Mutational analysis of an antibody Fv designed against a Burkholderiales DUF4224 domain-containing protein

The chemical problem at this site was to cover exposed hydrophobic side chains on a largely helical surface while accommodating the acidic and basic groups beside them. The target was a DUF4224 domain-containing protein from Burkholderiales, possibly a single domain of it. No antibody described here was made or assayed, and all structures and binding effects are predictions.

Target sequence: MATSLTLSKEELRDLTGYEQPSKQLAELHRRGFHRAYIGRHGLVLERAHYEAVCQGATEKAKPKVRPIIRTPAHA

Starting Fv: VH: QVQLQETGGGLVQPGGSMKISCVTSGFTFDIYRMSWVRQSPGKGLEWVAEILSSKLGYTTYYAPSVKGRFTVSRDDSQNMVYLQMNNLRAEDTGIYYCAQPKQYGFIFAYWGQGTTVTVSS VL: DIVLTQTPLTLPVSPGQRATISCRASQSLTVIRLSFLNWYQQKPGQPPKLLVHAASNLQSGVPARFSGSGSGTDFTLTIHPVEPEDFATYYCQQSRRDPVTFGGGTKLEIK

Predicted starting complex, target first:
Amino acid sequence: MATSLTLSKEELRDLTGYEQPSKQLAELHRRGFHRAYIGRHGLVLERAHYEAVCQGATEKAKPKVRPIIRTPAHA
Amino acid sequence: QVQLQETGGGLVQPGGSMKISCVTSGFTFDIYRMSWVRQSPGKGLEWVAEILSSKLGYTTYYAPSVKGRFTVSRDDSQNMVYLQMNNLRAEDTGIYYCAQPKQYGFIFAYWGQGTTVTVSS
Amino acid sequence: DIVLTQTPLTLPVSPGQRATISCRASQSLTVIRLSFLNWYQQKPGQPPKLLVHAASNLQSGVPARFSGSGSGTDFTLTIHPVEPEDFATYYCQQSRRDPVTFGGGTKLEIK
């Protein structure tokens, strides 16, 4: 059976520890699942987004190192 | 280079109050949530408080041991995080770190040097 | 709260040898094949330093002699070969459930 494009209600309960969609959403947003939302049929979290976030793919590259000499004022 | 530096620790009597601060640089502060983690010789590492980004309404979260006594806040214009600690107890003694989690989860990628809070008579 | 139990509390080892540090969680930390378990190193007078996230993902800049493994409730951090700069205290930390919690630490000592 092909894996669903979004997490199931059971997977969402397991991941967040909550039954209520509003609590699930708040927890998912807090944890960095910024694409999670409440849709027409309940909470929506794309499986690809879940996997990417947990593996760090949506995290920006290491915060930019700003060499002191690189800024316009660094003369 | 991400830098975090805590200040404001010191000696305080039980029942007293103290505010500690964390100045940050080297990253886009306003999109990151920020956390306070403390460490004591007897209890080890203990998460204390967290404040979310402006996009998430600056929502705050607290460990049960400090809820109602501590208040975390931030000033994005100054790249600052604060922890107001009221009604301090001896068990609040420790080194307080501010930490920058990765944008997901509670993975504390960068930590400051810490500031020591000592609560004693 | 999820309790993390680290063993051993103190691990004497000689440089060049293998060190294996265990972290056991009171509840599974694995959801949909991904584990919410991180490892930190702390040297005296310094803050913790992230080594491994998601059980096995090595943080950028961490030497390859460090590796993390495990799933469910049982996780390990392995250092091979141990170098003199690796003598420190190591902590596991779970990020699956609020409140986040840390293990009690394992002190890696020179034998």
């Amino acid at each position: 059976m092909a894996t669903s494009l979004t997490l199931s209600k059971e997977e969402l309960r397991d991941l967040t520890g909550y039954e209520q969609p509003s609590k699930q959403l708040a927890e998912l947003h807090r944890r960095g699942f910024h694409r999670a939302y409440i849709g027409r049929h309940g909470l929506v979290l794309e499986r690809a987004h879940y996997e990417a976030v947990c593996q760090g793919a949506t995290e920006k590259a290491k915060p930019k190192v700003r060499p002191i000499i690189r800024t316009p004022a660094h003369a | 280079q991400v830098q975090l530096q805590e200040t404001g620790g010191g000696l305080v009597q039980p029942g007293g109050s103290m505010k500690i601060s964390c100045v940050t640089s080297g990253f886009t502060f306003d999109i990151y949530r920020m956390s306070w983690v403390r460490q004591s010789p007897g209890k080890g590492l203990e998460w204390v408080a967290e404040i979310l980004s402006s996009k998430l309404g600056y929502t705050t979260y607290y460990a049960p041991s400090v809820k109602g006594r501590f208040t975390v806040s931030r000033d994005d214009s100054q790249n600052m995080v604060y922890l107001q600690m009221n009604n301090l107890r001896a068990e609040d003694t420790g080194i307080y770190y501010c930490a920058q989690p990765k944008q997901y989860g509670f993975i504390f990628a960068y930590w400051g040097q810490g500031t020591t809070v000592t609560v004693s008579s | 709260d999820i309790v993390l139990t680290q063993t051993p509390l103190t691990l004497p080892v000689s440089p060049g040898q293998r060190a294996t540090i265990s972290c056991r969680a009171s509840q599974s930390l694995t959801v949909i094949r991904l584990s919410f378990l991180n490892w930190y190193q702390q040297k005296p007078g310094q803050p913790p330093k992230l080594l491994v996230h998601a059980a096995s993902n090595l943080q950028s800049g961490v030497p390859a002699r460090f590796s993390g493994s495990g799933s469910g409730t049982d996780f390990t951090l392995t250092i091979h070969p141990v170098e003199p700069e690796d003598f420190a205290t190591y902590y596991c930390q779970q990020s699956r459930r609020d409140p986040v919690t840390f293990g009690g630490g394992t002190k890696l000592e020179i034998k």

Numbering is sequential along each chain. Antibody residues are labelled heavy or light, and unlabelled residues belong to the target. In the starting model, the light chain covered Leu7, Leu15, Tyr50 and Cys54, while heavy Glu50 and light Asp98 formed salt bridges with Arg30. Each design was built on the baseline, the best sequence up to that point, and compared with it.

(1) The heavy Ile31Asp + light Arg96Leu variant was predicted to bind more strongly. In CDR-L3, light Arg96 had formed a salt bridge and a hydrogen bond with Asp14. Leucine exchanged these for nonpolar contact with Leu15 and kept the backbone hydrogen bond to Arg31. Heavy Ile31 had only grazed Lys60, and aspartate found no steady partner. Covering Leu15 may have been worth more than the ion pair, although the pose also shifted and neither mutation was isolated. This design became the baseline.

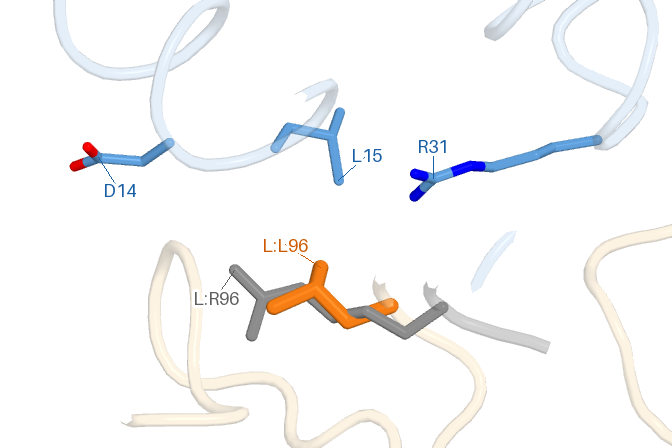
Light Arg96Leu near Asp14, Leu15 and Arg31, with the old side chain gray, the new one orange and target residues blue. Here and below, any dashes link polar atoms that lie close in one sampled model; a bond that most other predictions lack is treated as absent in the text.

(2) The Fv was modified by heavy Thr28Ile + heavy Tyr104Leu + light Arg97Tyr, and its predicted affinity fell sharply. Heavy Ile28 made fuller contact with Lys64, while heavy Leu104 in CDR-H3 retained Val53 but lost Gly56. Light Arg97 had donated hydrogen bonds to the backbone of Asp14 and Leu15, whereas tyrosine merely brushed Arg31. Losing those bonds was a plausible cause, as was the loss of contact between light Leu96 and Leu15. The baseline was retained.

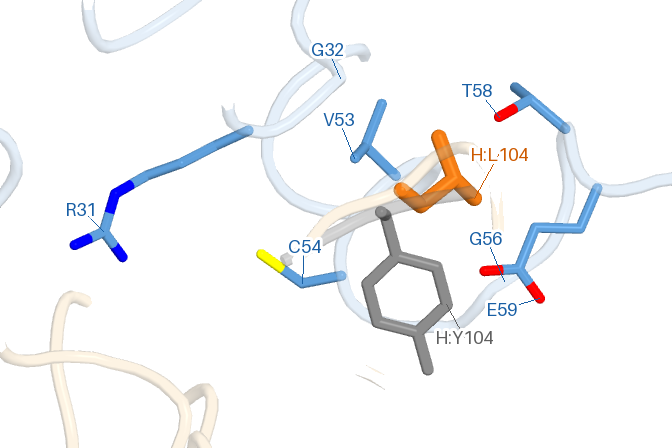
Heavy Tyr104Leu near Val53, Gly56 and Thr58.

(3) Scoring heavy Gln103Lys + light Leu34Ile predicted better binding. Heavy position 103 remained at the margin of Arg31 and Gly32, and light position 34 in CDR-L1 still lay against Tyr50 and Cys54. The β-branched isoleucine may have fitted that helix face better, but the unchanged contacts did not explain the gain. Both mutations were carried forward.

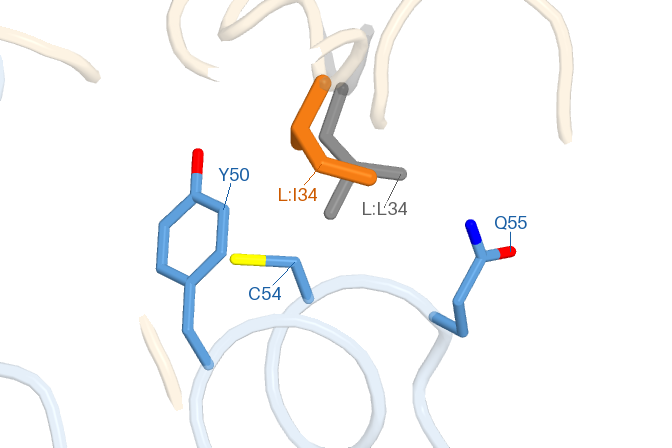
Light Leu34Ile beside Tyr50, Cys54 and Gln55.

(4) The heavy Phe106Leu + light Asn57Thr variant was predicted to bind less strongly. The ring of heavy Phe106 had rested against Arg30 and Arg31, but leucine scarcely reached Arg30. Light Thr57 lost a marginal contact with Gln55. An aromatic face can pair with arginine through stacking and cation–π attraction, so removing it may have contributed to the decline. Neither mutation was kept.

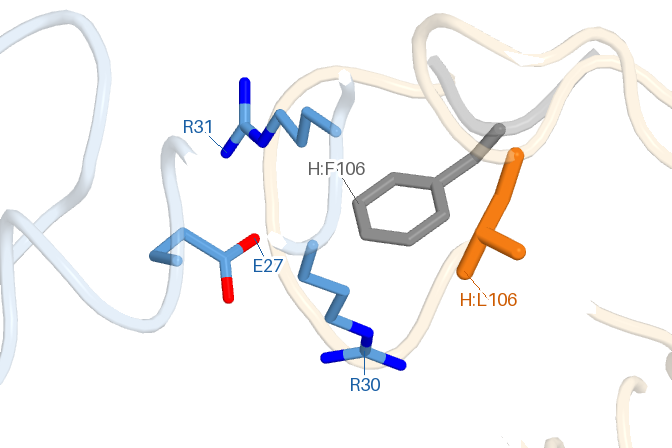
Heavy Phe106Leu beside Glu27, Arg30 and Arg31.

(5) With heavy Leu56Phe + light Val31Leu introduced, modelled affinity dropped steeply. Heavy Phe56 in CDR-H2 added His34 to the existing contact with His29. Light Leu31 preserved the valine's contacts with Asp14 and Leu15 and its backbone hydrogen bond to Tyr50. However, light Phe36 and light Leu96 both lost contact with Leu15, suggesting that the longer side chain might have crowded its neighbours. The design was discarded.

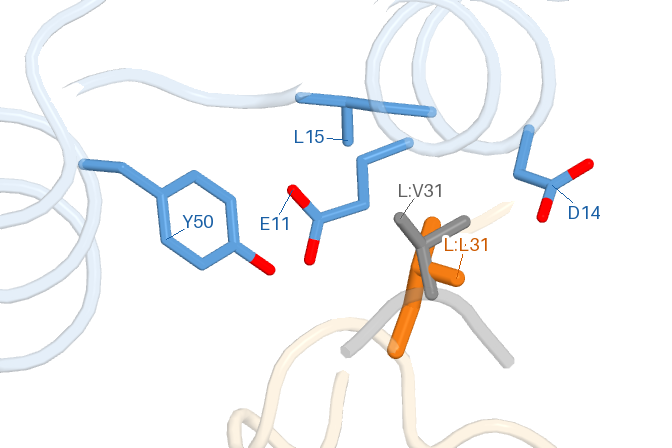
Light Val31Leu among Glu11, Asp14, Leu15 and Tyr50.

(6) Evaluation of light Ile34Phe + light Arg97Phe pointed to poorer predicted binding. Light Phe34 extended beyond Tyr50 and Cys54 to Glu51 and Gln55. Light Phe97, whose side chain cannot donate hydrogen bonds, made no steady contact, forfeiting the arginine's bonds to the backbone of Arg13, Asp14 and Leu15 and its contact with Gly17. Any benefit from the wider coverage at light position 34 apparently failed to compensate. The baseline stood.

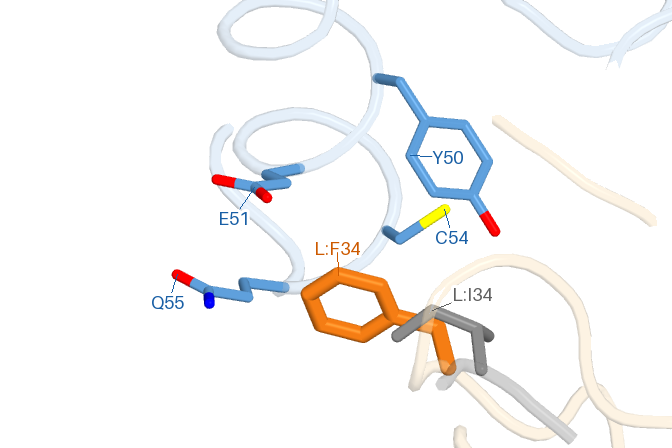
Light Ile34Phe beside Tyr50, Glu51, Cys54 and Gln55.

(7) The heavy Tyr104Lys + light Arg33Tyr variant was expected to bind more weakly. Heavy Tyr104 had spanned Gly32, Val53 and Thr58, of which lysine reached only Val53. Light Arg33 had by then retained only a faint contact with Glu51, and tyrosine made no stable one. Either the reduced coverage or the removal of a positive charge near Glu51 could have been responsible. The pair was not adopted.

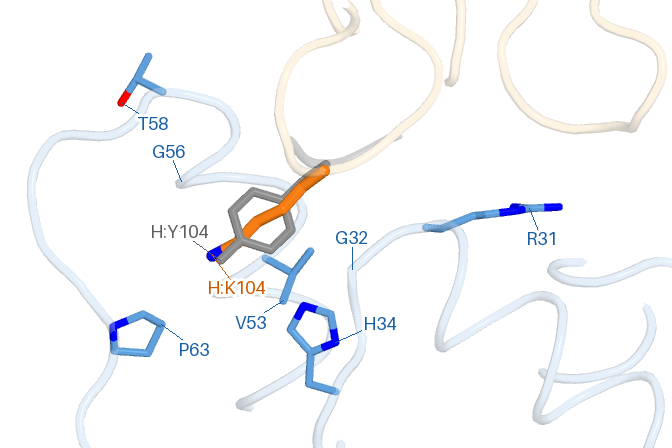
Heavy Tyr104Lys near Gly32, Val53 and Thr58.

(8) Heavy Leu56Ile + light Arg33Gln + light Arg97Asn were introduced together, and computed affinity declined. Heavy Ile56 largely withdrew from His29, and light Gln33 lost the slight contact with Glu51. Light Asn97 kept a hydrogen bond to the backbone of Leu15 but none to Arg13 or Asp14. A short amide presumably could not bridge the carbonyls at this helix end as a guanidinium group did, although all three mutations removed contacts. The baseline was unchanged.

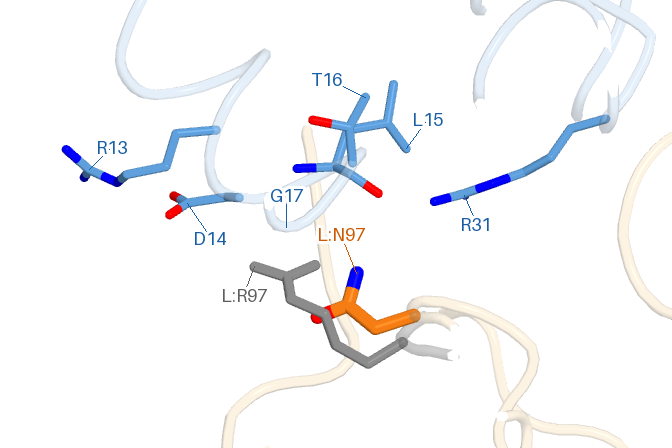
Light Arg97Asn near Arg13, Asp14, Leu15 and Gly17.

(9) Scoring heavy Leu56Phe + light Ile32Leu indicated weaker modelled binding. This time heavy Phe56 met His34 at the expense of His29. Light Leu32 in CDR-L1 kept the isoleucine's contacts with Leu7, Glu11 and Tyr50 and added Arg47, while heavy Tyr104 lost Thr58. Both designs containing heavy Phe56 fared poorly, hinting that a ring was ill suited there, though it was never tried alone. Both mutations were dropped.

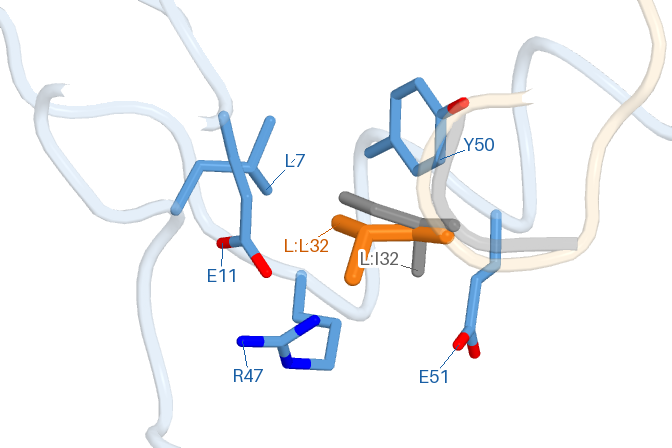
Light Ile32Leu among Leu7, Glu11, Arg47 and Tyr50.

(10) The heavy Leu52Ala + light Leu96Arg variant was expected to bind less tightly. Alanine was too short to maintain the contact of heavy Leu52 with Arg30. The restored light Arg96 recovered its salt bridge with Asp14 but gave up Leu15, and light Val31 lost contact with Asp14. The result agreed with design 1 in favoring leucine at light position 96, although uncovering Arg30 could equally have accounted for it. The baseline was kept.

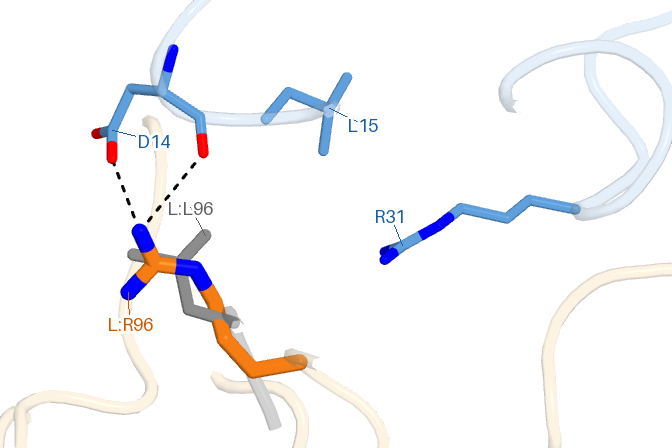
Light Leu96Arg near Asp14, Leu15 and Arg31.

(11) The baseline was altered by heavy Tyr104Asp + light Ser95Trp + light Leu96Val, and predicted affinity fell substantially. Heavy Asp104 retained only Val53, placing a carboxylate against a nonpolar side chain. Light Trp95 lay against Arg31, which serine had hardly reached. Light Val96 kept the backbone hydrogen bond to Arg31 but no longer contacted Leu15. Desolvating the charge and uncovering Leu15 may both have been costly. None of these mutations was retained.

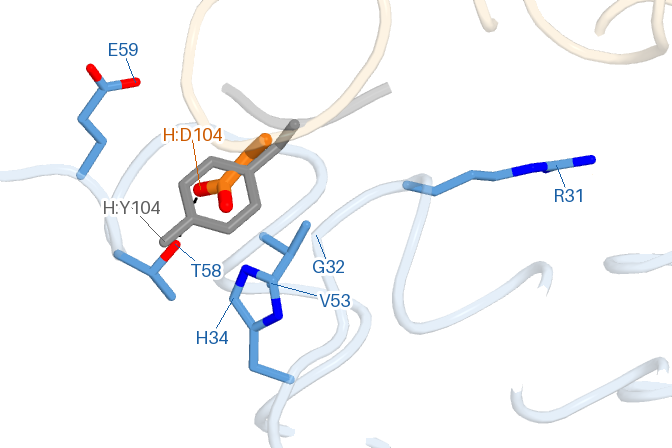
Heavy Tyr104Asp near Gly32, Val53 and Thr58.

(12) Assessment of heavy Arg33Lys + heavy Tyr104Ser + light Ile32Ala predicted improved binding. Heavy Lys33 in CDR-H1 preserved the hydrogen bond to the Arg30 backbone, despite lying near that residue's positive charge. Heavy Ser104 gave up Gly32 and Thr58 but still touched Val53 and gained a hydrogen bond to its backbone, which the leucine, lysine and aspartate had not formed. Light Ala32 retained Leu7, Glu11 and Tyr50, and light Val31 gained Glu11. The new bond and a closer fit of CDR-L1 were plausible contributors, but could not be separated. This design became the baseline.

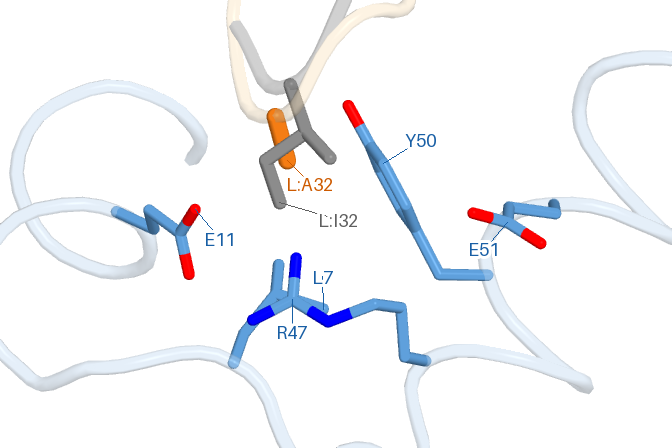
Light Ile32Ala among Leu7, Glu11 and Tyr50.

(13) The heavy Lys55Ala + light Phe36His + light Val100Pro variant was predicted to bind about as strongly. Heavy position 55 and light position 100 made no steady target contact before or after. Light His36 stayed against Tyr50 and hydrogen-bonded to it, but lost the phenylalanine's contacts with Leu15 and Cys54. The pose shifted, loosening CDR-H3 at Val53 and Arg31. The polar gain may have offset the nonpolar losses, and the baseline was retained.

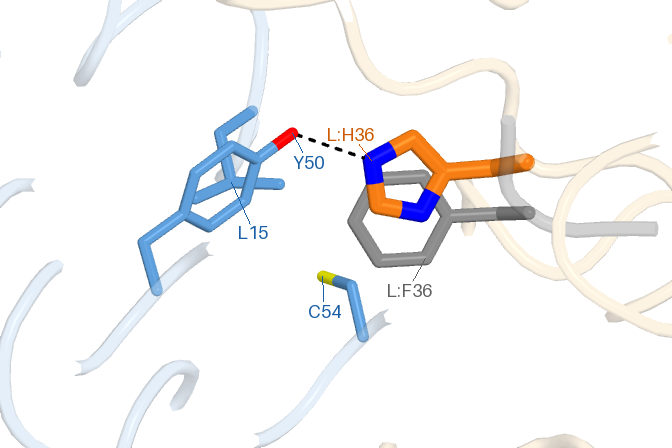
Light Phe36His beside Leu15, Tyr50 and Cys54.

(14) After heavy Phe27Tyr + heavy Phe106Tyr, modelled affinity held roughly steady. Heavy Tyr27 lost faint contacts with Ala61 and Lys62. Heavy Tyr106 kept its ring against Arg30 and Arg31 and added hydrogen bonds to Glu27 and Arg30. These may only have repaid the cost of desolvating the hydroxyl group. Together with design 4, this suggested that the ring was the useful feature. The mutations were not carried forward.

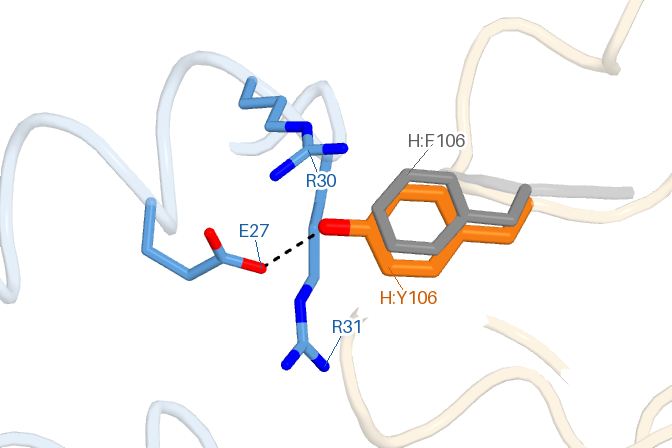
Heavy Phe106Tyr beside Glu27, Arg30 and Arg31.

(15) Scoring heavy Asp30Ser + heavy Ser53Asp suggested essentially no change in computed binding. Heavy Asp30 had only skimmed Lys64, and serine lost that contact. Heavy position 53 had no steady partner as either residue. Moving a negative charge between these peripheral positions apparently mattered little, and the baseline stood.

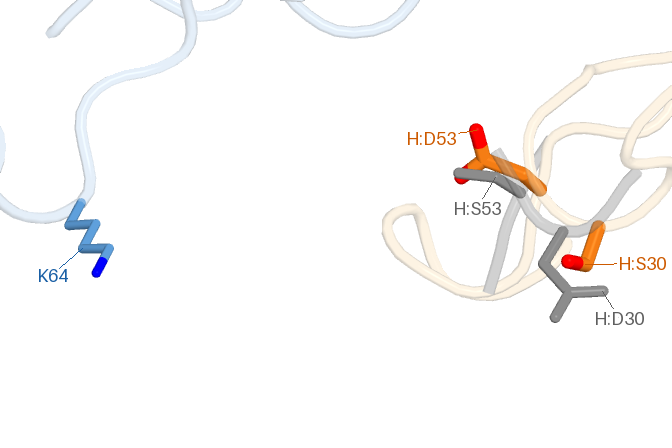
Heavy Asp30Ser + heavy Ser53Asp, shown with Lys64.

(16) The light Val31Thr + light Ala32Ser variant was predicted to bind less strongly. Light Thr31 kept Asp14, Leu15 and the backbone hydrogen bond to Tyr50, but lost Glu11. Light Ser32 hydrogen-bonded to Glu11 and still touched Tyr50, but lost Leu7. Heavy Ser104 also lost its packing against Val53. Two added hydroxyl groups presumably suited this largely hydrophobic patch poorly. The design was set aside.

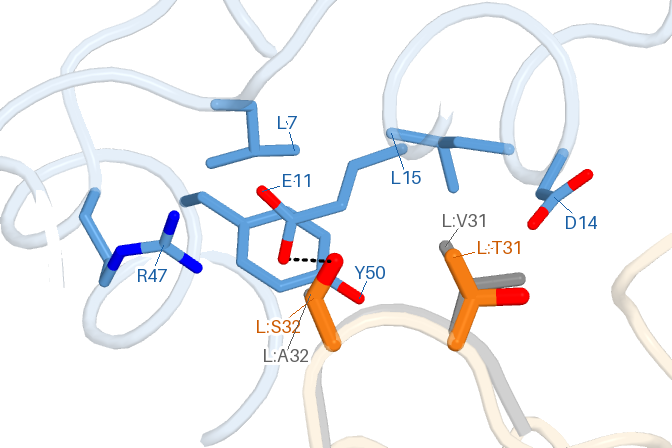
Light Val31Thr + light Ala32Ser among Leu7, Glu11, Asp14, Leu15 and Tyr50.

Design 12 was the best overall, with a confidently modelled interface and much stronger predicted binding than the starting Fv. It carried heavy Ile31Asp + Arg33Lys + Gln103Lys + Tyr104Ser and light Ile32Ala + Leu34Ile + Arg96Leu.

Final Fv: VH: QVQLQETGGGLVQPGGSMKISCVTSGFTFDDYKMSWVRQSPGKGLEWVAEILSSKLGYTTYYAPSVKGRFTVSRDDSQNMVYLQMNNLRAEDTGIYYCAQPKKSGFIFAYWGQGTTVTVSS VL: DIVLTQTPLTLPVSPGQRATISCRASQSLTVARISFLNWYQQKPGQPPKLLVHAASNLQSGVPARFSGSGSGTDFTLTIHPVEPEDFATYYCQQSLRDPVTFGGGTKLEIK

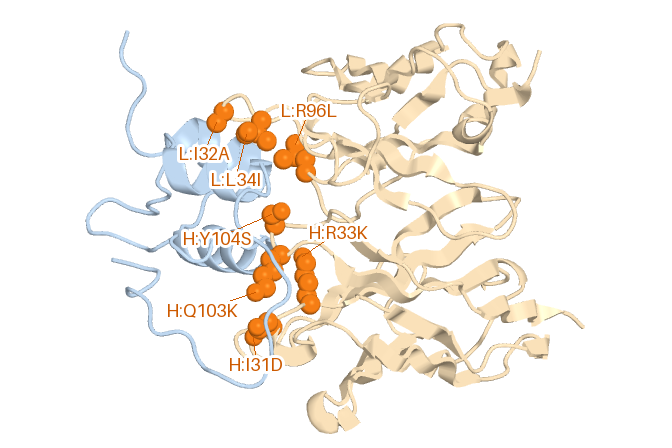
The final complex, with the target pale blue, the Fv pale orange and side chains that differ from the start as orange spheres.

Because mutations were always combined, preferences at individual positions remained inferences. Over Leu7, Leu15, Tyr50 and Cys54, the predictions favored closely fitting nonpolar side chains: light Val31, Ala32, Ile34 and Leu96, supported by light Phe36, where histidine was tolerated. Around Arg30 and Arg31, they favored an aromatic ring at heavy 106 and leucine at heavy 52, alongside the salt bridges from heavy Glu50 and light Asp98, which were never varied. Target backbone carbonyls were best served by suitably sized donors, with light Arg97 at Asp14 and Leu15, heavy Ser104 at Val53 and heavy Lys33 at Arg30. The predictions argued against replacing light Arg97 or heavy Leu56, placing a charge at heavy 104, or adding bulk or hydroxyl groups at light 31 and 32.